# A nanobody on bacterial uS10: reading the interface change by change

Target, the bacterial small ribosomal subunit protein uS10: MSQKIRIKLKSYDHNLVDRTAEKIVKTVKPTGAVVSGPIPLPTHKKHFTVLKSPHVNKKAREQFELSSFKRLLDIFCATNANKTVDALMKLELPSGVEVEIKV

Starting binder, a nanobody: QVQLVESGGGLVQAGDSLRLSCAASGLTFSRSTMGWFRQAPGREREFVASITFTDTPQYGTDSVKGRFAISRDNAKNTMYLQMNSLKPEDTAVYYCAASTDLLLHKRADYWGQGTQVTVSS

Predicted complex (target, then binder):
Amino acid sequence: MSQKIRIKLKSYDHNLVDRTAEKIVKTVKPTGAVVSGPIPLPTHKKHFTVLKSPHVNKKAREQFELSSFKRLLDIFCATNANKTVDALMKLELPSGVEVEIKV
Amino acid sequence: QVQLVESGGGLVQAGDSLRLSCAASGLTFSRSTMGWFRQAPGREREFVASITFTDTPQYGTDSVKGRFAISRDNAKNTMYLQMNSLKPEDTAVYYCAASTDLLLHKRADYWGQGTQVTVSS
Repeated sequence: MSQKIRIKLKSYDHNLVDRTAEKIVKTVKPTGAVVSGPIPLPTHKKHFTVLKSPHVNKKAREQFELSSFKRLLDIFCATNANKTVDALMKLELPSGVEVEIKV
Repeated sequence: QVQLVESGGGLVQAGDSLRLSCAASGLTFSRSTMGWFRQAPGREREFVASITFTDTPQYGTDSVKGRFAISRDNAKNTMYLQMNSLKPEDTAVYYCAASTDLLLHKRADYWGQGTQVTVSS
């Protein structure tokens, strides 16, 4: 029976999320698994308005945009998920990336 | 409906051993990551150990890693925690947890009621 592992990555840093996705692919492919993705998922954006100065009468408000970048990876293990799972569990991932690994 | 039922807790002396069991129902045990958390009075719940569906264990701290051993029996839908060389600091309520995520310490979907372990000096 084949086994599918789905990995979702989320970060506020798009470079970090993409490097993390690449690291996962490089770690998993040698175990014999087939990898689909990384696929970008819709970016979640939040907007904030912050006063820039106590002299707000002269300065307009400053707006910030906080984007949450998401990537999806599907990993297909035909006959031997053990090696793939072991490799994923040993992998050190940066703290700035939220990782979800569903089986 | 998922049920996780812990057993095997109790009062023991420092240096003793104890084996906790967690019987699971209502989930696909063979595809779940199972694990243990503990909570001492006045402290935050902490991760103790987990074991993936591929029998890969993880442990929360180095002091646990050398003394505790997690295992599972898929035929009995039961997970175990063998606790050796118990210390008074191991005193806590131990909770069984389960997830479909391999990273149980980050995302536990189901929880048991807990079993008390008390280690006296």

## The site

The nanobody meets uS10, a protein of the small ribosomal subunit, on a surface built from two elements. One is a helix, which offers Ala81, Asn82, Val85, Asp86, Leu88, Met89 and Lys90. The other is strand, chiefly Glu98 to Lys102, with Gln3 and Ile5 nearby and Val103 closing the chain. The middle of this surface is greasy (Val85, Met89, Val99, Ile101, Val103), and charged residues sit around it.

Two binder loops do most of the work at the start. CDR2 places Thr52, Phe53, Thr54, Thr56 and Gln58 mostly against the helix, while CDR3 places Thr100, Asp101, Leu102, Leu103 and Arg107 mostly along the strand. Binder residues are numbered sequentially, not by an antibody scheme. Nothing here has been tested at the bench: the structures and the effects on binding all come from computation.

## CDR3 along the strand

The first candidate changes aspartate 101 to leucine. In the starting design, Asp101 hydrogen-bonds through its side chain to the backbone of the target's Ile101 and packs against Glu100, Ile101 and Lys102, although its negative charge lies close to that of Glu100. The model's view is that this change is a loss for binding, so the starting design remains the working design. The new side chain's placement is too uncertain to read contacts from. A likely reason is that leucine cannot make the side-chain hydrogen bond.

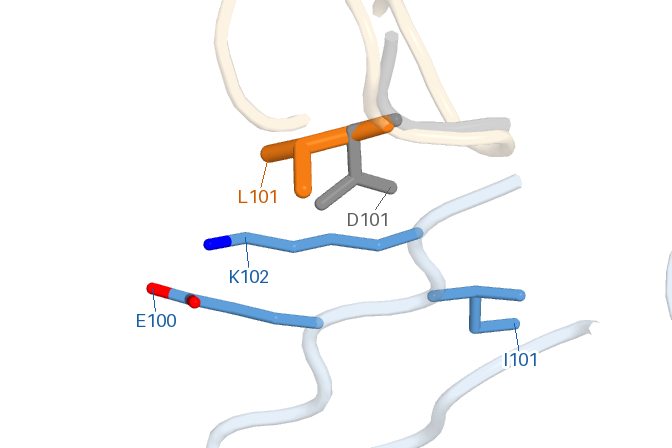
Aspartate 101 to leucine, with the old side chain in gray, the new one in orange and target residues Glu100, Ile101 and Lys102 in blue. Throughout, dashed lines are the polar contacts of just the one model drawn; the text counts only contacts that most of the models share.

The next candidate changes leucine 103 to threonine. Leu103 packs on the target's Met89, Val99 and Ile101, touching both helix and strand. Of the two, the working design is predicted to be much the better binder, and it stays. Thr103 has no reliable modelled position. Threonine is smaller and more polar, probably a poor replacement among three hydrophobic neighbors.

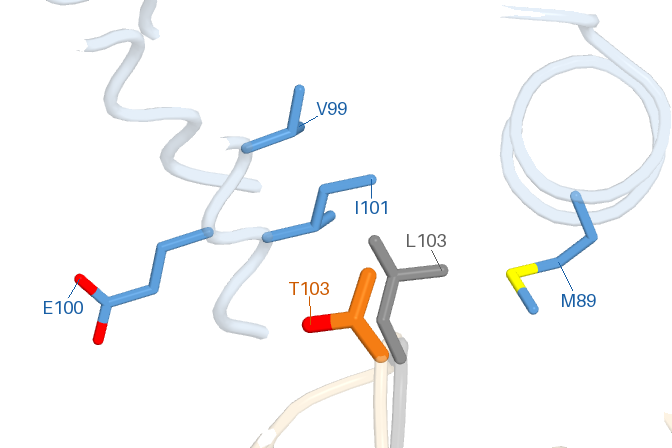
Leucine 103 to threonine, shown with target residues Met89, Val99, Glu100 and Ile101.

Position 101 comes up again, now as aspartate 101 to glycine. The contacts at stake are the same: the hydrogen bond to the backbone of Ile101, and packing along Glu100, Ile101 and Lys102. Against the target, this candidate is predicted to perform far worse than the working design, which is kept. The model does not settle on a pose here either. Glycine has no side chain to bond or pack with, which would fit the result.

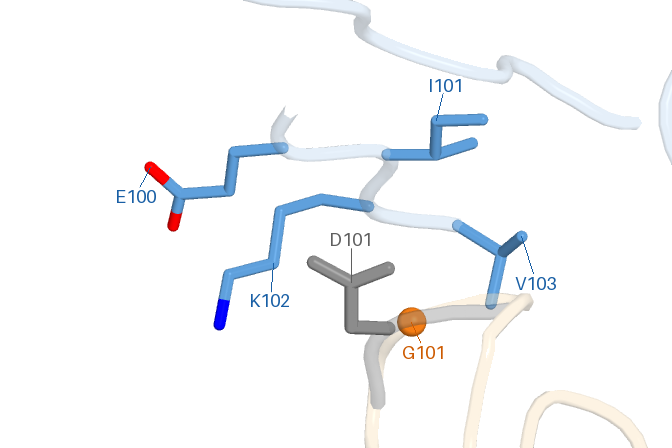
Aspartate 101 to glycine, shown with target residues Glu100, Ile101, Lys102 and Val103.

## CDR2 position 58 and Met89

This candidate changes glutamine 58 to phenylalanine. Gln58 packs on the target's Met89 and hydrogen-bonds through its side chain to that residue's backbone. Relative to the working design, the change is predicted to make the nanobody a better binder of uS10, and Phe58 is carried forward. The hydrogen bond is gone and Thr56 no longer packs on Met89, but Phe58 does. The larger, hydrophobic ring probably suits the methionine well enough to outweigh what is lost.

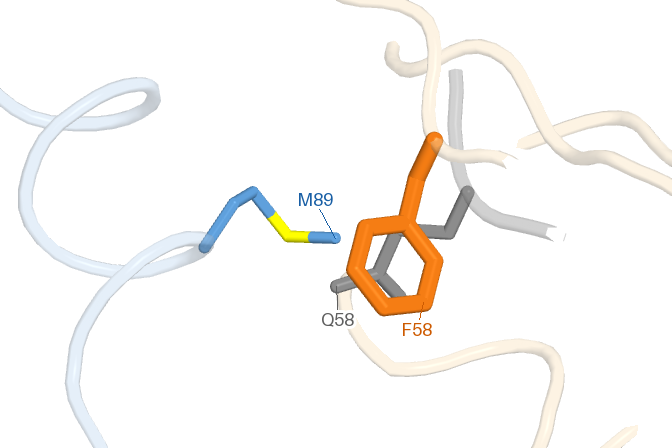
Glutamine 58 to phenylalanine, shown with target residue Met89.

From there, phenylalanine 58 is changed to isoleucine. The residue being replaced packs on Met89. This binder is predicted to be looser than the working design, so Phe58 stays. Ile58 still packs on Met89, and Leu102 now reaches that methionine too, so the list of contacts does not explain the drop. Isoleucine is hydrophobic but smaller and not aromatic, which may be the difference.

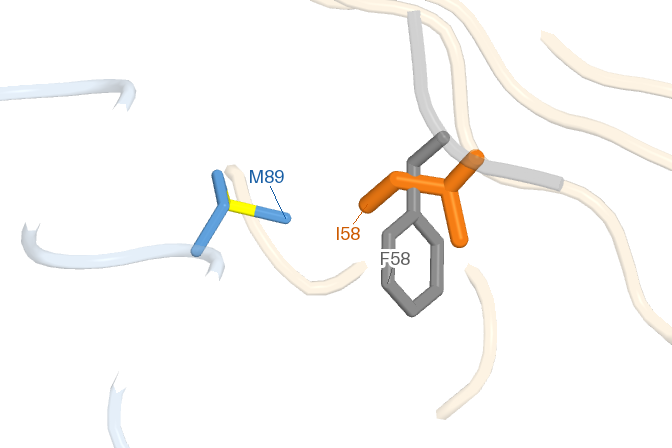
Phenylalanine 58 to isoleucine, shown with target residue Met89.

## Around Val85, Ile101 and Val103

Two CDR3 changes arrive together: threonine 100 to phenylalanine and aspartate 101 to proline. Thr100 hydrogen-bonds to the target's Lys102, and Asp101 keeps its side-chain bond to the backbone of Ile101. With both in place, the candidate is expected to fall far short of the working design, which is retained. Neither new residue is placed with confidence. Neither side chain can hydrogen-bond, so both old bonds are probably lost, but the pair cannot be untangled.

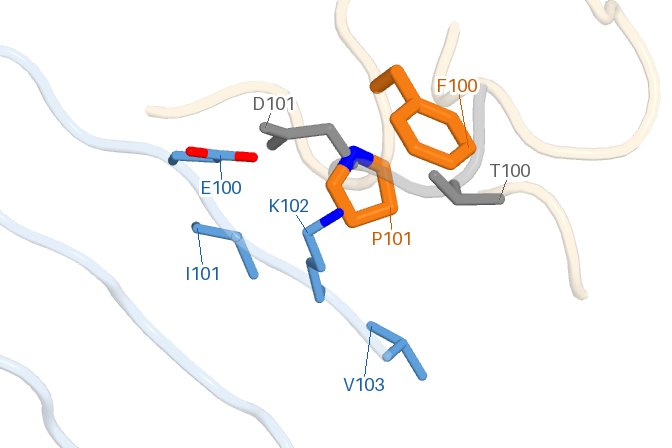
Threonine 100 to phenylalanine and aspartate 101 to proline, shown with target residues Glu100, Ile101, Lys102 and Val103.

In CDR2, threonine 52 is changed to aspartate. Thr52 packs on Val85 and Met89 of the helix. By the model's reckoning this is a large loss for binding, and Thr52 stays. The new contacts cannot be read, since the pose is not trustworthy. A negative charge facing valine and methionine is likely to be unfavorable.

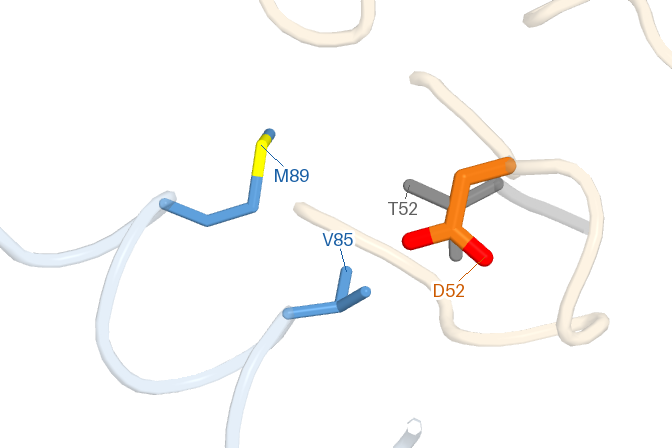
Threonine 52 to aspartate, shown with target residues Val85 and Met89.

Leucine 102 to serine is the next change. Leu102 packs on the target's Val85, Ile101 and Val103, and its backbone hydrogen-bonds with the backbone of Ile101. Of the two, the working design is again predicted to be the better binder by a wide margin, and it carries on. No dependable contacts can be given for Ser102. A small polar side chain probably leaves these hydrophobic residues poorly covered.

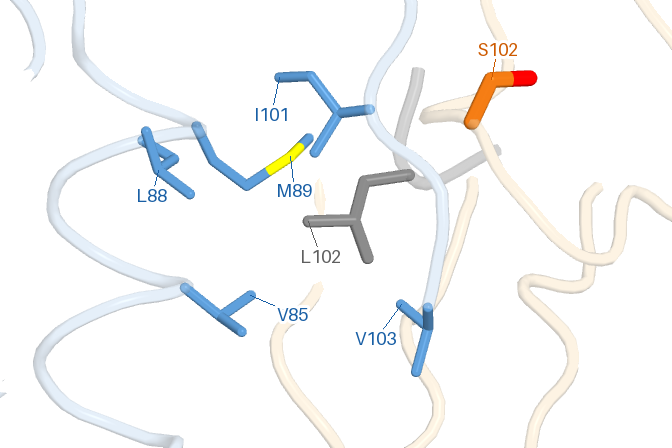
Leucine 102 to serine, laid onto the earlier design's pose, with target residues Val85, Leu88, Met89, Ile101 and Val103.

Phenylalanine 53 to tyrosine follows. Phe53 packs on Gln3, Ala81, Val85 and Val103 of the target. Against uS10, this candidate is predicted to perform better than the working design and takes its place. Tyr53 keeps its packing on Gln3, Val85 and Val103, gives up Ala81 and gains a hydrogen bond to Gln3, while Thr56 packs on Met89 again. The likely benefit is the added hydroxyl, which lets an aromatic ring also satisfy a polar neighbor.

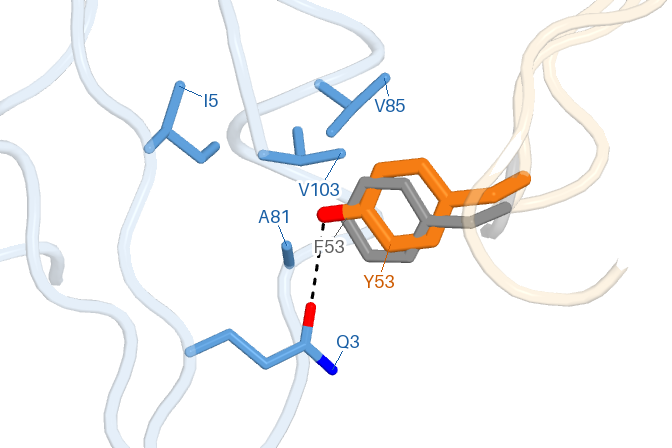
Phenylalanine 53 to tyrosine, shown with target residues Gln3, Ile5, Ala81, Val85 and Val103.

Two neighbors in CDR3 then change at once: leucine 102 to arginine and leucine 103 to phenylalanine. Together the two leucines cover Val85, Met89, Val99, Ile101 and Val103. Relative to the working design, the double change is predicted to give a much poorer binder, and both leucines remain. The modelled interface is too unsure to interpret. Arginine's charge is a poor match for the hydrophobic patch, though the share owed to each change is unknown.

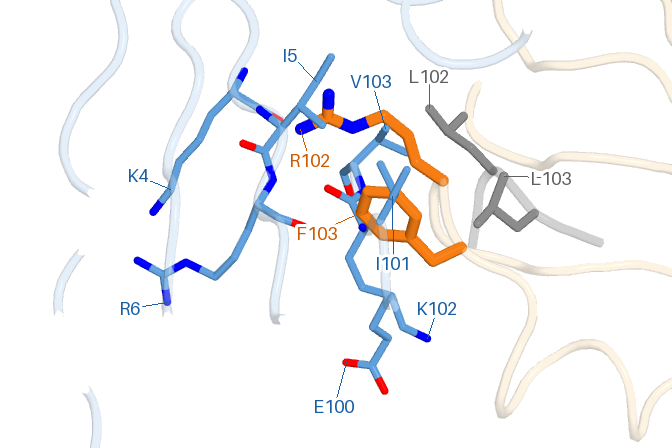
Leucine 102 to arginine and leucine 103 to phenylalanine, laid onto the earlier design's pose, with target residues Lys4, Ile5, Arg6, Glu100, Ile101, Lys102 and Val103.

The following candidate changes threonine 54 to isoleucine. Thr54 packs on the target's Asn82 and Val85, one polar and one hydrophobic. The prediction is a binder far looser than the working design, so Thr54 is kept. Where Ile54 would sit is unclear. Perhaps the loss of polarity beside Asn82 matters, but the contacts do not establish it.

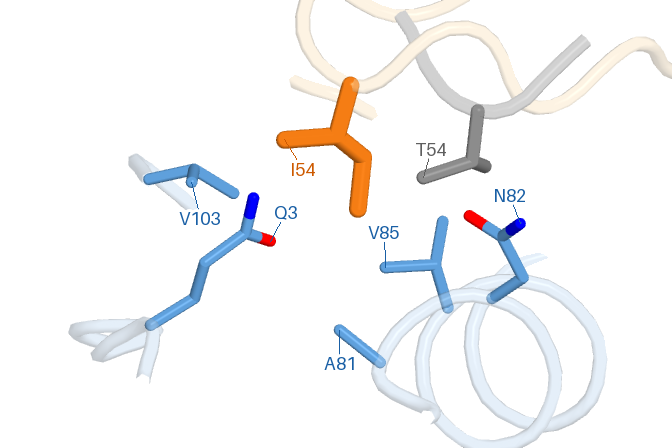
Threonine 54 to isoleucine, shown with target residues Gln3, Ala81, Asn82, Val85 and Val103.

Leucine 102 is changed once more, this time to phenylalanine. The old contacts are those already described: Val85, Ile101 and Val103, plus the backbone pairing with Ile101. This candidate is expected to fall well short of the working design in binding the target, and Leu102 stays. Once more the pose offers no firm contacts. Since phenylalanine is also hydrophobic, its larger size is the likelier problem.

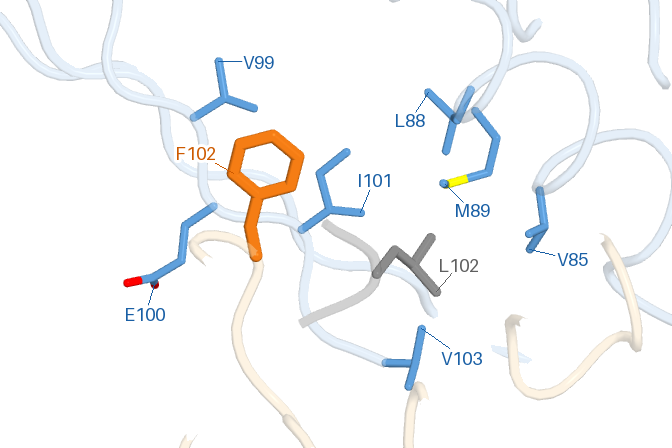
Leucine 102 to phenylalanine, laid onto the earlier design's pose, with target residues Val85, Leu88, Met89, Val99, Glu100, Ile101 and Val103.

## Charges, hydroxyls and the two loops

One candidate pairs tyrosine 53 to phenylalanine with arginine 107 to lysine. Tyr53 hydrogen-bonds to Gln3 and packs on Gln3, Val85 and Val103. Arg107 forms salt bridges with the target's Glu98 and Glu100 and packs on Glu100. As modelled, the pair is a large loss for binding, and neither change is kept. Phe53 packs on Ala81, Val85 and Val103 without the bond to Gln3, while Lys107 loses both salt bridges and sits near the like charge of Lys102. The earlier gain from tyrosine at 53 suggests that its removal costs something; lysine's own share is not isolated.

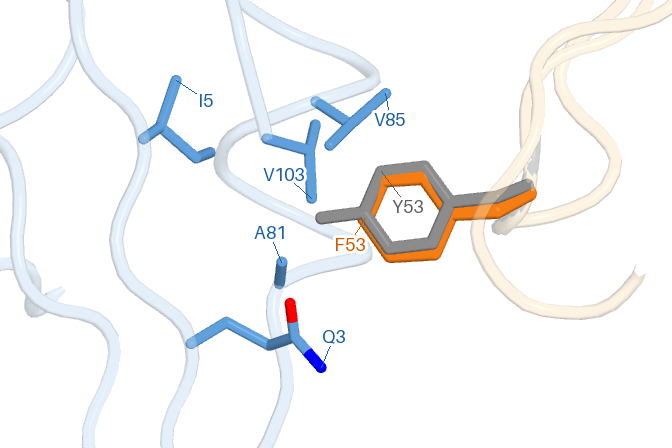
Tyrosine 53 to phenylalanine, shown with target residues Gln3, Ile5, Ala81, Val85 and Val103.

Next, threonine 52 is changed to isoleucine. Thr52 still packs on Val85 and Met89. Of the two, the working design is predicted to be far the better binder, and Thr52 remains. The new side chain cannot be located with confidence. The contacts leave this unexplained, because isoleucine should tolerate hydrophobic neighbors; its extra bulk or missing hydroxyl may be to blame.

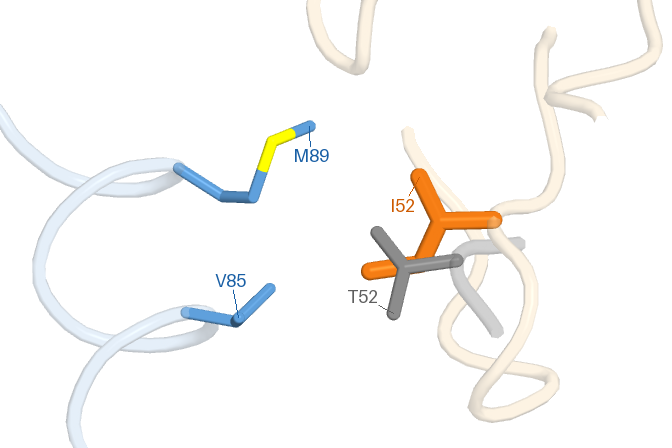
Threonine 52 to isoleucine, shown with target residues Val85 and Met89.

Threonine 100 to isoleucine tests the other loop. Thr100 hydrogen-bonds to the target's Lys102. Against the target, this candidate is predicted to perform much worse than the working design, which is unchanged. Its contacts are not resolved well enough to describe. Isoleucine's side chain cannot hydrogen-bond, so losing the link to Lys102 is a plausible cause.

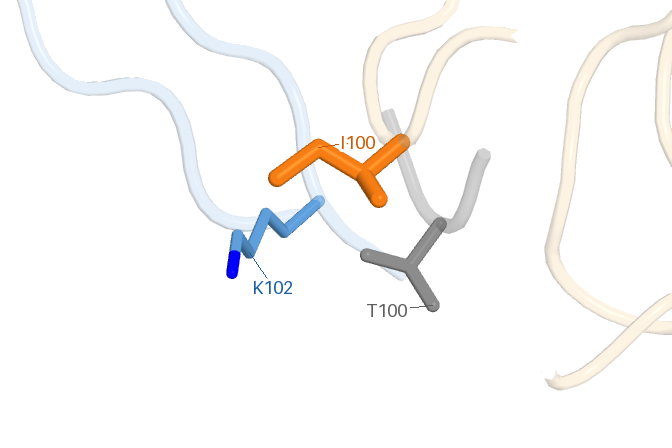
Threonine 100 to isoleucine, shown with target residue Lys102.

Two tyrosines come in together: threonine 56 to tyrosine and threonine 100 to tyrosine. Thr56 packs on Met89, and Thr100 hydrogen-bonds to Lys102. Relative to the working design, the pair is predicted to make a better binder of uS10, and both are carried forward. Tyr56 packs on Asp86, Met89 and Lys90, while Tyr100 pairs backbone to backbone with Val103 in place of the bond to Lys102. The wider reach of the larger ring at 56 probably helps, but the two contributions are not separated.

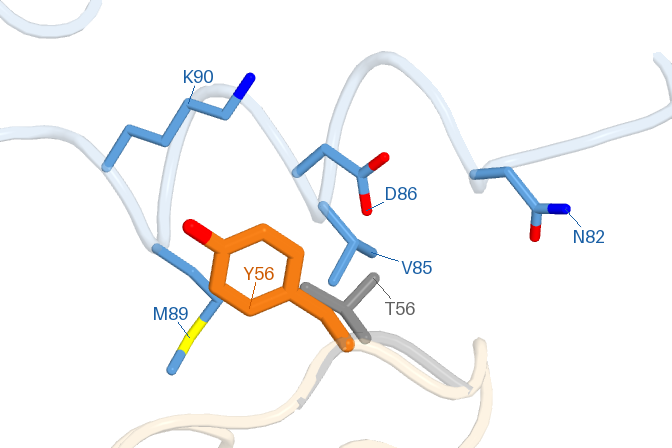
Threonine 56 to tyrosine, shown with target residues Asn82, Val85, Asp86, Met89 and Lys90.

## The finished interface

The last working design is the best overall, and it is predicted to bind far better than the start. It carries Tyr53, Tyr56, Phe58 and Tyr100. Its interface is modelled with confidence and includes a side-chain hydrogen bond from Arg31 in CDR1 to the backbone of the target's Val103.

Final binder: QVQLVESGGGLVQAGDSLRLSCAASGLTFSRSTMGWFRQAPGREREFVASITYTDYPFYGTDSVKGRFAISRDNAKNTMYLQMNSLKPEDTAVYYCAASYDLLLHKRADYWGQGTQVTVSS

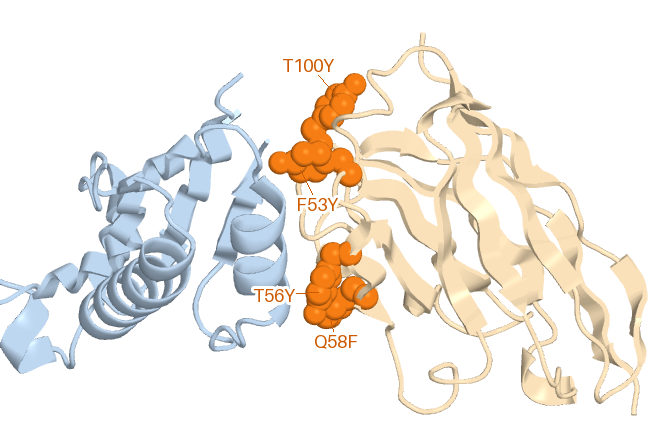
The whole final complex, with the target in pale blue, the binder in pale orange and the side chains that differ from the start as orange spheres.

## What this target wants from a binder

The predictions favor a binder that covers the hydrophobic center of uS10 and answers the polar groups around it. On the helix side, position 58 favors a large aromatic over glutamine or isoleucine against Met89. Position 53 favors tyrosine, which combines ring packing with a hydrogen bond to Gln3. Tyrosine at 56 looks promising for its reach across Asp86, Met89 and Lys90, but it was only tried alongside tyrosine at 100. Threonine is favored at 52 and 54: isoleucine is predicted to be costly at both, and aspartate at 52 as well.

On the strand side, position 102 favors leucine itself, as serine and phenylalanine each fare far worse. Position 103 favors a hydrophobic side chain over threonine; phenylalanine there was never judged alone. Position 101 favors aspartate, whose bond to the Ile101 backbone seems to be worth its closeness to Glu100. Position 100 disfavors isoleucine and accepts tyrosine, at least in company with Tyr56. Arginine at 107 matches Glu98 and Glu100, and lysine looks doubtful, though it was not tested alone.

What the predictions advise against is charge facing Val85 and Met89, small polar residues in place of the CDR3 leucines, and the assumption that more grease always helps.